# Engineering an antibody Fv against a DUF982 protein

The target was a DUF982 domain-containing protein from Mesorhizobium.

Target sequence: MELHWFSPVVPVRTEKVGITLGVSNVETAAEELMKWPERGPKWNKAVQLCIDCFEDRASPQDVQKAFEEAAKEQGMLRSL

Starting Fv, numbered sequentially along each chain: VH: QITLKESGPTLVKPTQTLTLTCTVSGFSVKTERVHWIRQPPGKALEWLGVIFFGDLNGYNAAFMSRLTITKDNSKNQVVLTMNNMDPVDTATYYCARTENHNRSFAYWGQGTLVTVSS VL: DIQMTQSPSSLSASVGDRVTITCKASQDISKYLAWYQQKPGKAPKLLIYDASKLHTGVPDRFSGSGYGTDFTFTISSLQPEDIATYFCQQGYGSDRTFGQGTKLEIK

Predicted structure:
Amino acid sequence: MELHWFSPVVPVRTEKVGITLGVSNVETAAEELMKWPERGPKWNKAVQLCIDCFEDRASPQDVQKAFEEAAKEQGMLRSL
Amino acid sequence: QITLKESGPTLVKPTQTLTLTCTVSGFSVKTERVHWIRQPPGKALEWLGVIFFGDLNGYNAAFMSRLTITKDNSKNQVVLTMNNMDPVDTATYYCARTENHNRSFAYWGQGTLVTVSS
Amino acid sequence: DIQMTQSPSSLSASVGDRVTITCKASQDISKYLAWYQQKPGKAPKLLIYDASKLHTGVPDRFSGSGYGTDFTFTISSLQPEDIATYFCQQGYGSDRTFGQGTKLEIK
Repeated sequence: MELHWFSPVVPVRTEKVGITLGVSNVETAAEELMKWPERGPKWNKAVQLCIDCFEDRASPQDVQKAFEEAAKEQGMLRSL
Repeated sequence: QITLKESGPTLVKPTQTLTLTCTVSGFSVKTERVHWIRQPPGKALEWLGVIFFGDLNGYNAAFMSRLTITKDNSKNQVVLTMNNMDPVDTATYYCARTENHNRSFAYWGQGTLVTVSS
Repeated sequence: DIQMTQSPSSLSASVGDRVTITCKASQDISKYLAWYQQKPGKAPKLLIYDASKLHTGVPDRFSGSGYGTDFTFTISSLQPEDIATYFCQQGYGSDRTFGQGTKLEIK
């Protein structure tokens, strides 16, 4: 399986207290999005861009940007 | 060798829920996407939906309100659930997979005919 | 939703004939058009992808061309085993849409 990498990582909170996950690819971003309880506008855009990237209609960088915005919307984004 | 096989009931009554299972071999449903496609007798193929990595779904808008596609990574299976079946849903149901070009279906199951009637 | 209009709906030809089937998309789908063969009681078999690329193991008497909205599928010299229904499929958007099919018979 070929992963869709992006850099720099997007640091997000996990369901485990004190654990930060550095998300570096579209596949991991998709897994994290599906765990999140808030399904707002930024979440929906990030999910659609993941699908678009898997279908070669969007870049991993497009996903990175949208995923960061979805993380902000959910209160999941960490500072480095 | 890549294979896909559909299994489930062949007769369903109107209003009941259809559940079909696609069992695959030669690849992992964890990492590879699987599609569901149906063909009413004598009619065109209809794409139903897909499940991606991370359990993301794409659905045909016409079926979206009553269609769910899930997977079980440990059993290497993809499951189609379609609520509120109607006689017009009578069709052969296929699961299918793309290859390196990701837009065309290179691998198909043999299909299973589901009849919806009283 | 992208509509695929396929013609003719049925076709009768002799062994050795050149056979042509067309497919028209309701909007520009770039090169993202596939052709399938389907025999009764069997799943479809992929023949052509990306409008003109031959899938592995498919005989070179099968070919495709087109871009945008108008696509053509050709069998250069019809063989007895080519009796089947042929479908086009668009892969441009997030959904997939199939043509209604062309039933090909041998005279």

The structures and binding effects described here, however plausible, are computed predictions and were not measured.

## CDR-H2 and the target helices

Carrying VH Phe53→Pro, the binder was predicted to bind far better than the starting design. The phenylalanine in CDR-H2 had lain against target Met1, Glu27, Glu31 and Phe54, whereas proline kept only Glu27 and Phe54. Elsewhere, VH Thr31 reached target Leu3, and a hydrogen bond from VH Asn102 to target Asp56 gave way to one from VH Arg103 to that residue's backbone. VL Arg96 also lost its close approach to the like-charged target Arg57. A compact, rigid residue may have let the surrounding loops settle more favorably. This variant became the current lead.

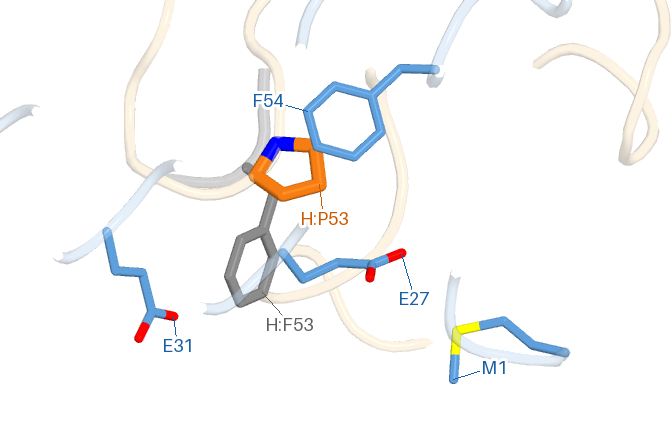
VH Phe53→Pro with target Met1, Glu27, Glu31 and Phe54, showing the old side chain in gray, the new one in orange and target residues in blue. These views use one predicted model apiece and draw its polar contacts as dashes; the text follows the consensus of the predictions, so the two can differ.

Together, VH Gly54→Asn and VL Arg96→Asn were expected to lower affinity sharply relative to the current lead. The CDR-H2 glycine had grazed target Ala30, Glu31 and Met34, and the CDR-L3 arginine had formed a salt bridge with target Glu55. The variant could not be placed reliably on the target, so its contacts were unknown. Crowding against the helix and loss of the charge pair were both possible causes, and neither edit was kept.

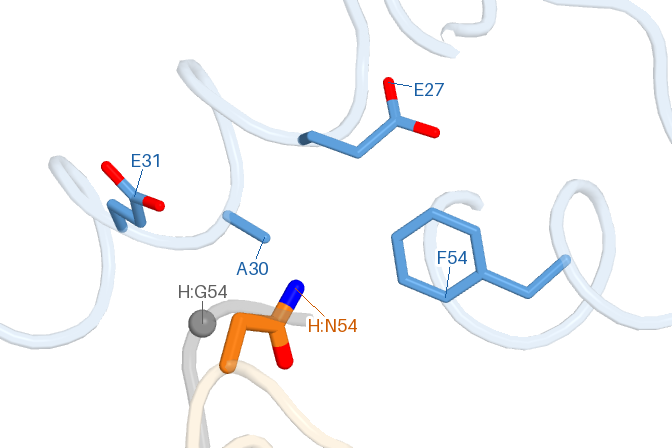
VH Gly54→Asn with target Glu27, Ala30, Glu31 and Phe54.

Predicted affinity after VH Asn57→Gly was greatly reduced. The asparagine had only brushed target Ile51, and glycine made no lasting contact, a difference too small to explain the result. Glycine may have made CDR-H2 too flexible. The asparagine stayed.

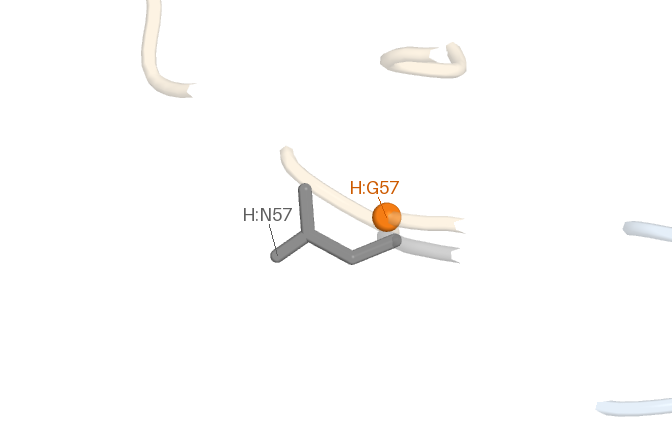
VH Asn57→Gly, with no target residue near enough to be drawn.

## The charged contacts at target Glu55 and Glu31

In the modelled complex, VL Arg96→Val was an affinity-reducing edit. Short and uncharged, valine lost the salt bridge to target Glu55 and found no stable partner. VL Tyr92 gained a backbone hydrogen bond to target Arg57, while VH Arg103 lost its bond to the backbone of target Asp56. The charge pair appeared to be worth having, and arginine was retained.

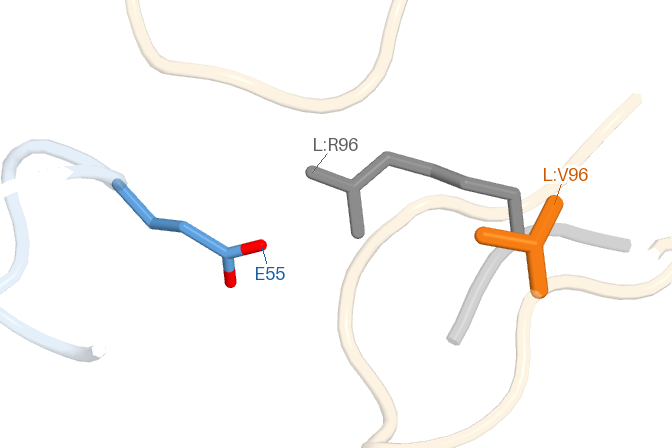
VL Arg96→Val with target Glu55.

With VH Arg33→Tyr, the binder was predicted to bind less well than the current lead. This CDR-H1 arginine had formed its own salt bridge to target Glu55, rested against target Phe54 and hydrogen-bonded to the Phe54 backbone. Tyrosine packed against target Met1 and Phe54 but made neither polar interaction, and VH Arg103 again lost its bond to target Asp56. Aromatic packing seemed a poor exchange, and the edit was dropped.

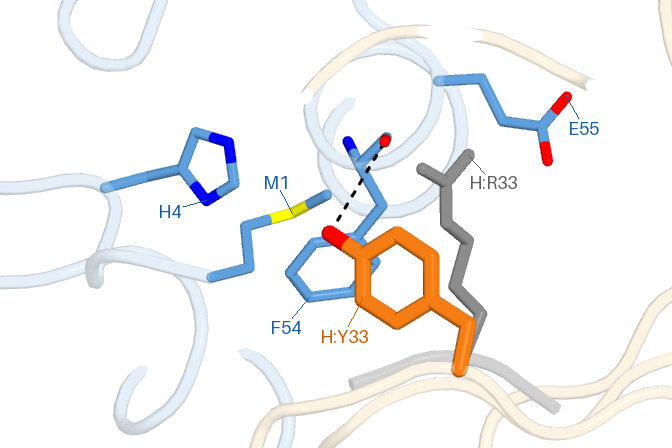
VH Arg33→Tyr with target Met1, His4, Phe54 and Glu55.

VH Lys30→Arg was expected to raise affinity for the target. Lysine at this CDR-H1 position already formed a salt bridge with target Glu31. Arginine preserved the bridge and also packed against the glutamate, while neighboring VH Thr31 gained contact with target Glu27. The broad guanidinium group probably added contact surface without sacrificing charge. This variant became the current lead.

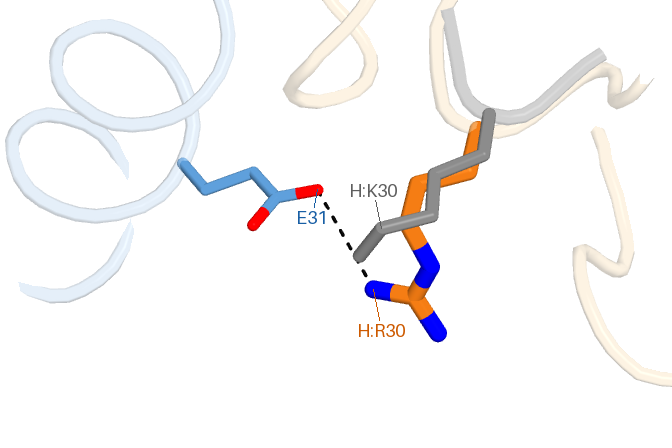
VH Lys30→Arg with target Glu31.

## The target's Asp56–Arg57 loop and N-terminus

Computed affinity after VH His101→Gly and VL Ser94→Thr was reduced. In CDR-H3, histidine had both packed against and hydrogen-bonded to target Asp56, which glycine scarcely reached. In CDR-L3, threonine turned serine's glancing contact with target Arg57 into a hydrogen bond, but VL Gly93 lost its backbone bond to the same residue. Removing the histidine was a plausible cause, although this variant could not separate the edits. Both were set aside.

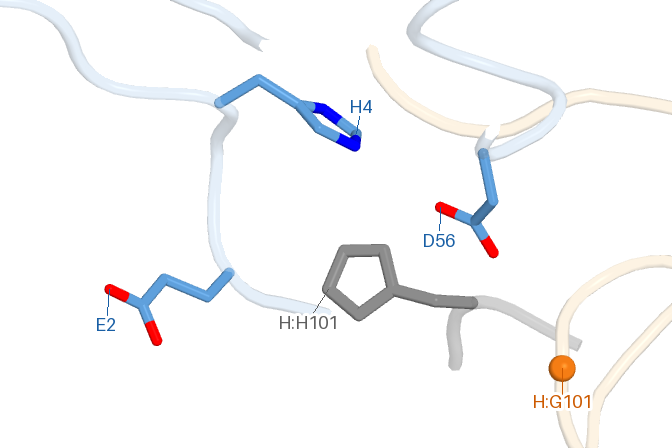
VH His101→Gly with target Glu2, His4 and Asp56.

For the modelled complex, VH Glu32→Tyr was an affinity-lowering edit. The CDR-H1 glutamate had no persistent partner on the target, whereas tyrosine lay against target Met1 and hydrogen-bonded to its backbone. However, VH Thr31 lost target Glu27, and VH Arg103 lost its bond to the backbone of target Asp56. The bulky ring may have gained its contacts at the expense of the wider fit, and it was not kept.

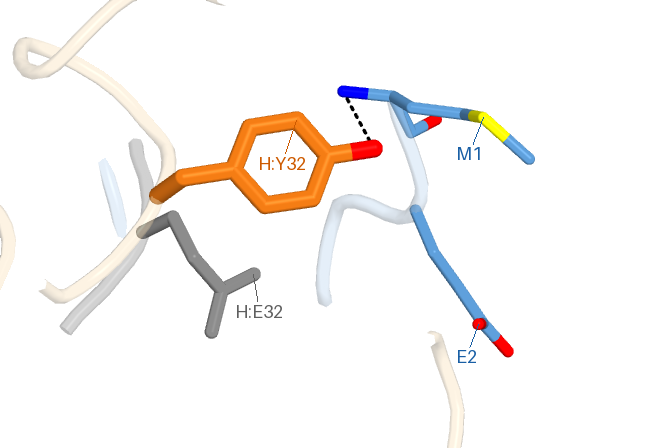
VH Glu32→Tyr with target Met1 and Glu2.

Carrying VH Arg33→Gly, the binder was impaired in predicted binding relative to the current lead. Glycine replaced none of the arginine's interactions with target Phe54 and Glu55, and VH Thr31 lost its contact with target Glu27. Like the tyrosine variant, this suggested that the arginine's polar contacts mattered in these surroundings. The current lead was unchanged.

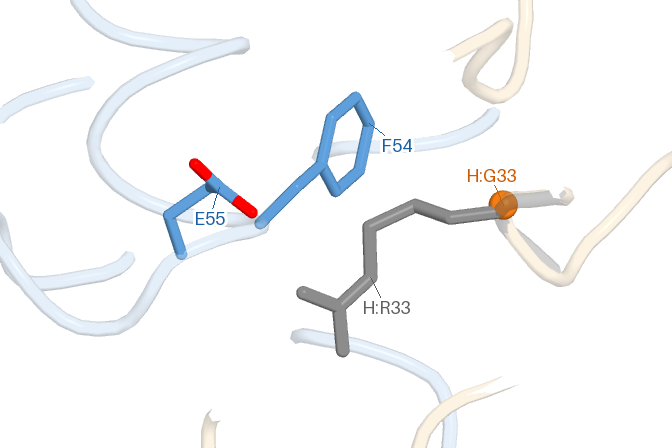
VH Arg33→Gly with target Phe54 and Glu55.

VH Thr31→Phe combined with VH Asn100→Arg was expected to increase affinity. Phenylalanine kept threonine's contacts with target Leu3 and Glu27 and added Met1, giving the hydrophobic N-terminal side chains an aromatic partner. In CDR-H3, where asparagine had made no regular contact, arginine lay against target Glu2 without forming a salt bridge. VH Arg33 stopped packing against target Phe54, and VL Gly93 lost its bond to target Arg57. Fuller coverage of the N-terminus probably outweighed these losses, though neither edit could be credited alone. Both entered the current lead.

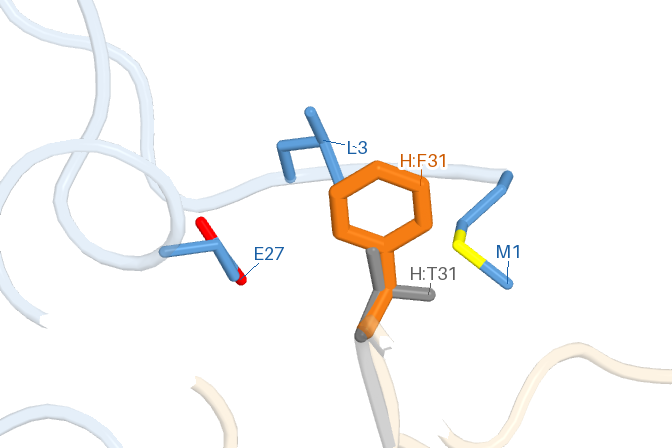
VH Thr31→Phe with target Met1, Leu3 and Glu27.

Predicted affinity after VH Arg33→Gly and VH His101→Gly was essentially unchanged. The arginine's bonds to target Phe54 and Glu55 disappeared, while VH Leu56 gained contact with target Ala30. The histidine by now only skimmed target Asp56, as did glycine, so there was little to lose there. The contacts did not explain why removing the arginine was now tolerated, but the added N-terminal packing may have reduced reliance on it. Neither edit was adopted.

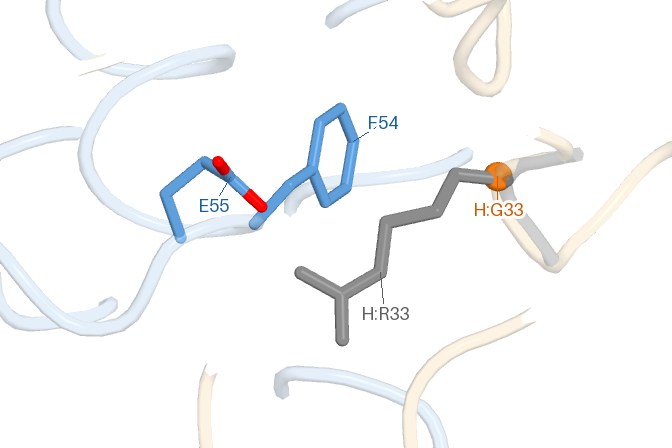
VH Arg33→Gly beside target Phe54 and Glu55.

## Around target Ile51 and Arg57

In the computed complex, the variant with VH Asn57→Leu and VL Tyr32→His was about neutral for affinity. Leucine, like asparagine, hardly met target Ile51, and neither residue at the CDR-L1 position engaged the target consistently. VH Leu56 gained target Ala30 and VL Gly93 regained its bond to target Arg57, without evident benefit. Set beside the glycine variant, this suggested that having a side chain at VH position 57 mattered more than its polarity. The current lead stood.

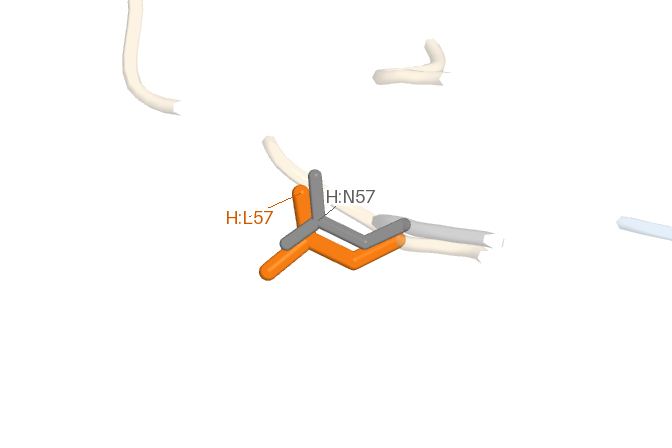
VH Asn57→Leu, with no target residue close enough to show.

With VL Ser94→Thr alone, the binder was predicted to bind about as well as the current lead. Serine now hydrogen-bonded to target Arg57, and threonine, which also bears a hydroxyl, did the same. This hinted that VH His101→Gly had caused the earlier paired loss, although the lead had changed in between. Serine was retained.

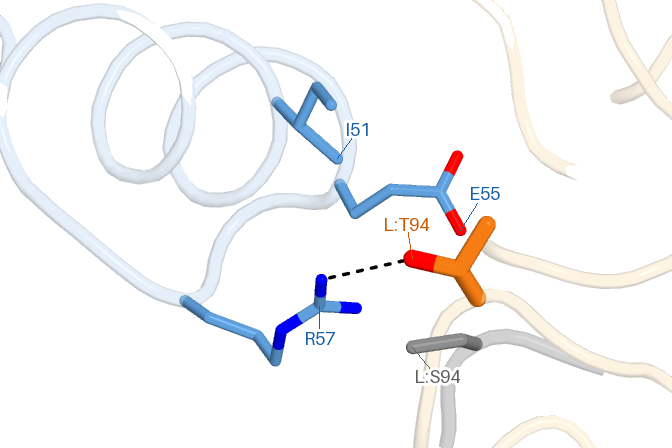
VL Ser94→Thr with target Ile51, Glu55 and Arg57.

VH Phe52→Val was expected to lower affinity severely. The CDR-H2 ring had spanned target Ile51, Phe54 and Glu55, while valine reached only Phe54. VH Arg30 also lost its packing against target Glu31, and VH Arg103 its bond to the backbone of target Glu55. Gains elsewhere, including a salt bridge from VH Arg100 to target Glu27, did not compensate. Valine was probably too small to cover this helical surface, and the edit was discarded.

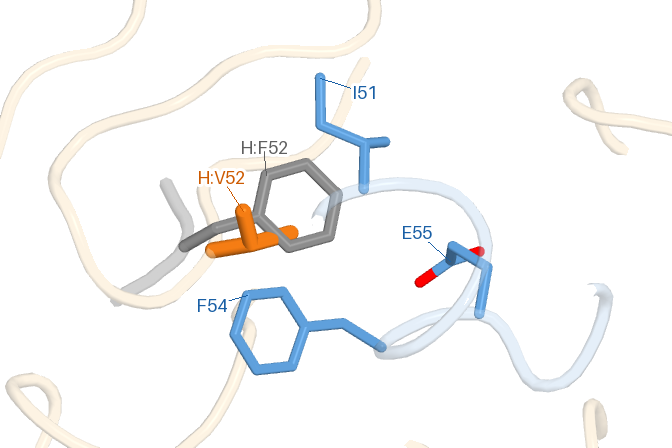
VH Phe52→Val with target Ile51, Phe54 and Glu55.

## CDR-H1 against target Met1 and Glu31

Modelled affinity after VH Phe31→Pro was reduced. Proline held target Met1 but gave up Leu3 and Glu27. New packing of VH Glu32 against target Met1 and VH Arg33 against target Phe54 did not make up the difference. The position appeared to reward a side chain with broad reach, and phenylalanine stayed.

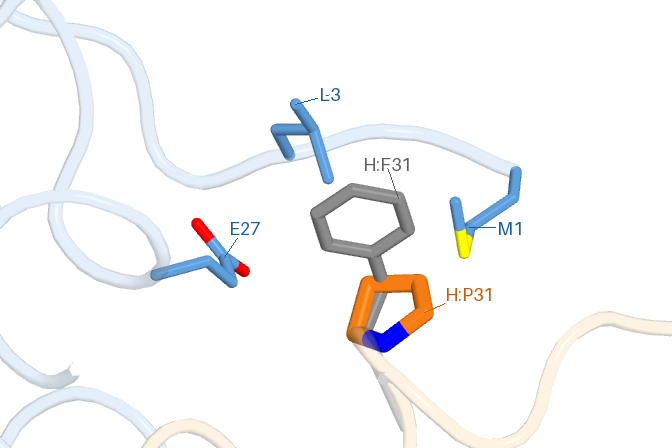
VH Phe31→Pro with target Met1, Leu3 and Glu27.

For the predicted complex, VH Ser28→Met was a roughly affinity-neutral edit. Methionine packed against target Met1, which serine had only grazed, and VH Arg33 recovered its packing against target Phe54. Contact between flexible side chains at a chain end may have been worth little. The edit was not carried forward.

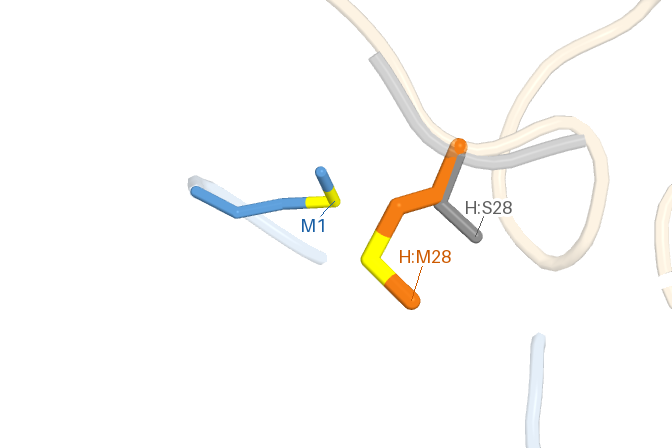
VH Ser28→Met with target Met1.

Carrying VH Arg30→Glu, the binder was predicted to bind far more weakly than the current lead. The salt bridge and packing with target Glu31 were replaced by a close approach of negative charges. Repulsion and the lost bridge probably overwhelmed gains elsewhere, among them a salt bridge between VH Arg100 and target Glu27. Arginine was kept.

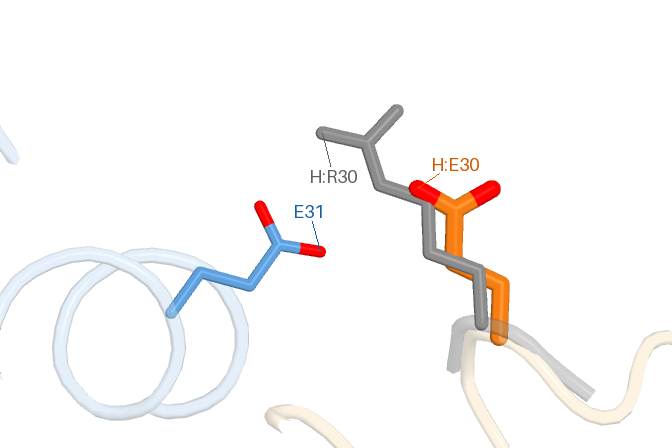
VH Arg30→Glu with target Glu31.

## The interface as a whole

The best design combined VH Lys30→Arg, Thr31→Phe, Phe53→Pro and Asn100→Arg with an unchanged VL. It was predicted to bind far better than the starting Fv, and its interface was modelled with confidence.

Final Fv: VH: QITLKESGPTLVKPTQTLTLTCTVSGFSVRFERVHWIRQPPGKALEWLGVIFPGDLNGYNAAFMSRLTITKDNSKNQVVLTMNNMDPVDTATYYCARTERHNRSFAYWGQGTLVTVSS VL: DIQMTQSPSSLSASVGDRVTITCKASQDISKYLAWYQQKPGKAPKLLIYDASKLHTGVPDRFSGSGYGTDFTFTISSLQPEDIATYFCQQGYGSDRTFGQGTKLEIK

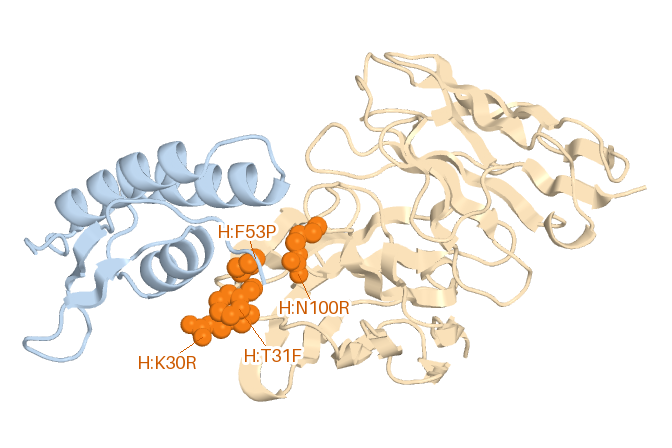
The whole final complex, with the target in pale blue, the binder in pale orange and the side chains that differ from the start as orange spheres.

Against the target's helices, the predictions favored a hydrophobic CDR-H2. VH position 52 called for a large ring over target Ile51, Phe54 and Glu55, and VH position 53 for a compact proline, while VH Leu56, never varied, covered target Met34, Val47 and Ile51. At the target's N-terminus, they favored the pairing of aromatic VH Phe31 over Met1 and Leu3 with VH Arg100 beside Glu2.

They also favored positive charge opposite the target's helical glutamates: arginine over lysine at VH position 30 for Glu31, and VL Arg96 and VH Arg33 for Glu55, although the need for VH Arg33 depended on its surroundings. Either serine or threonine at VL position 94 suited target Arg57. The edits to avoid were placing an acid at VH position 30, shrinking VH Phe52 or Phe31, removing the charge of VL Arg96, and introducing glycine at VH position 57 or tyrosine at VH position 32.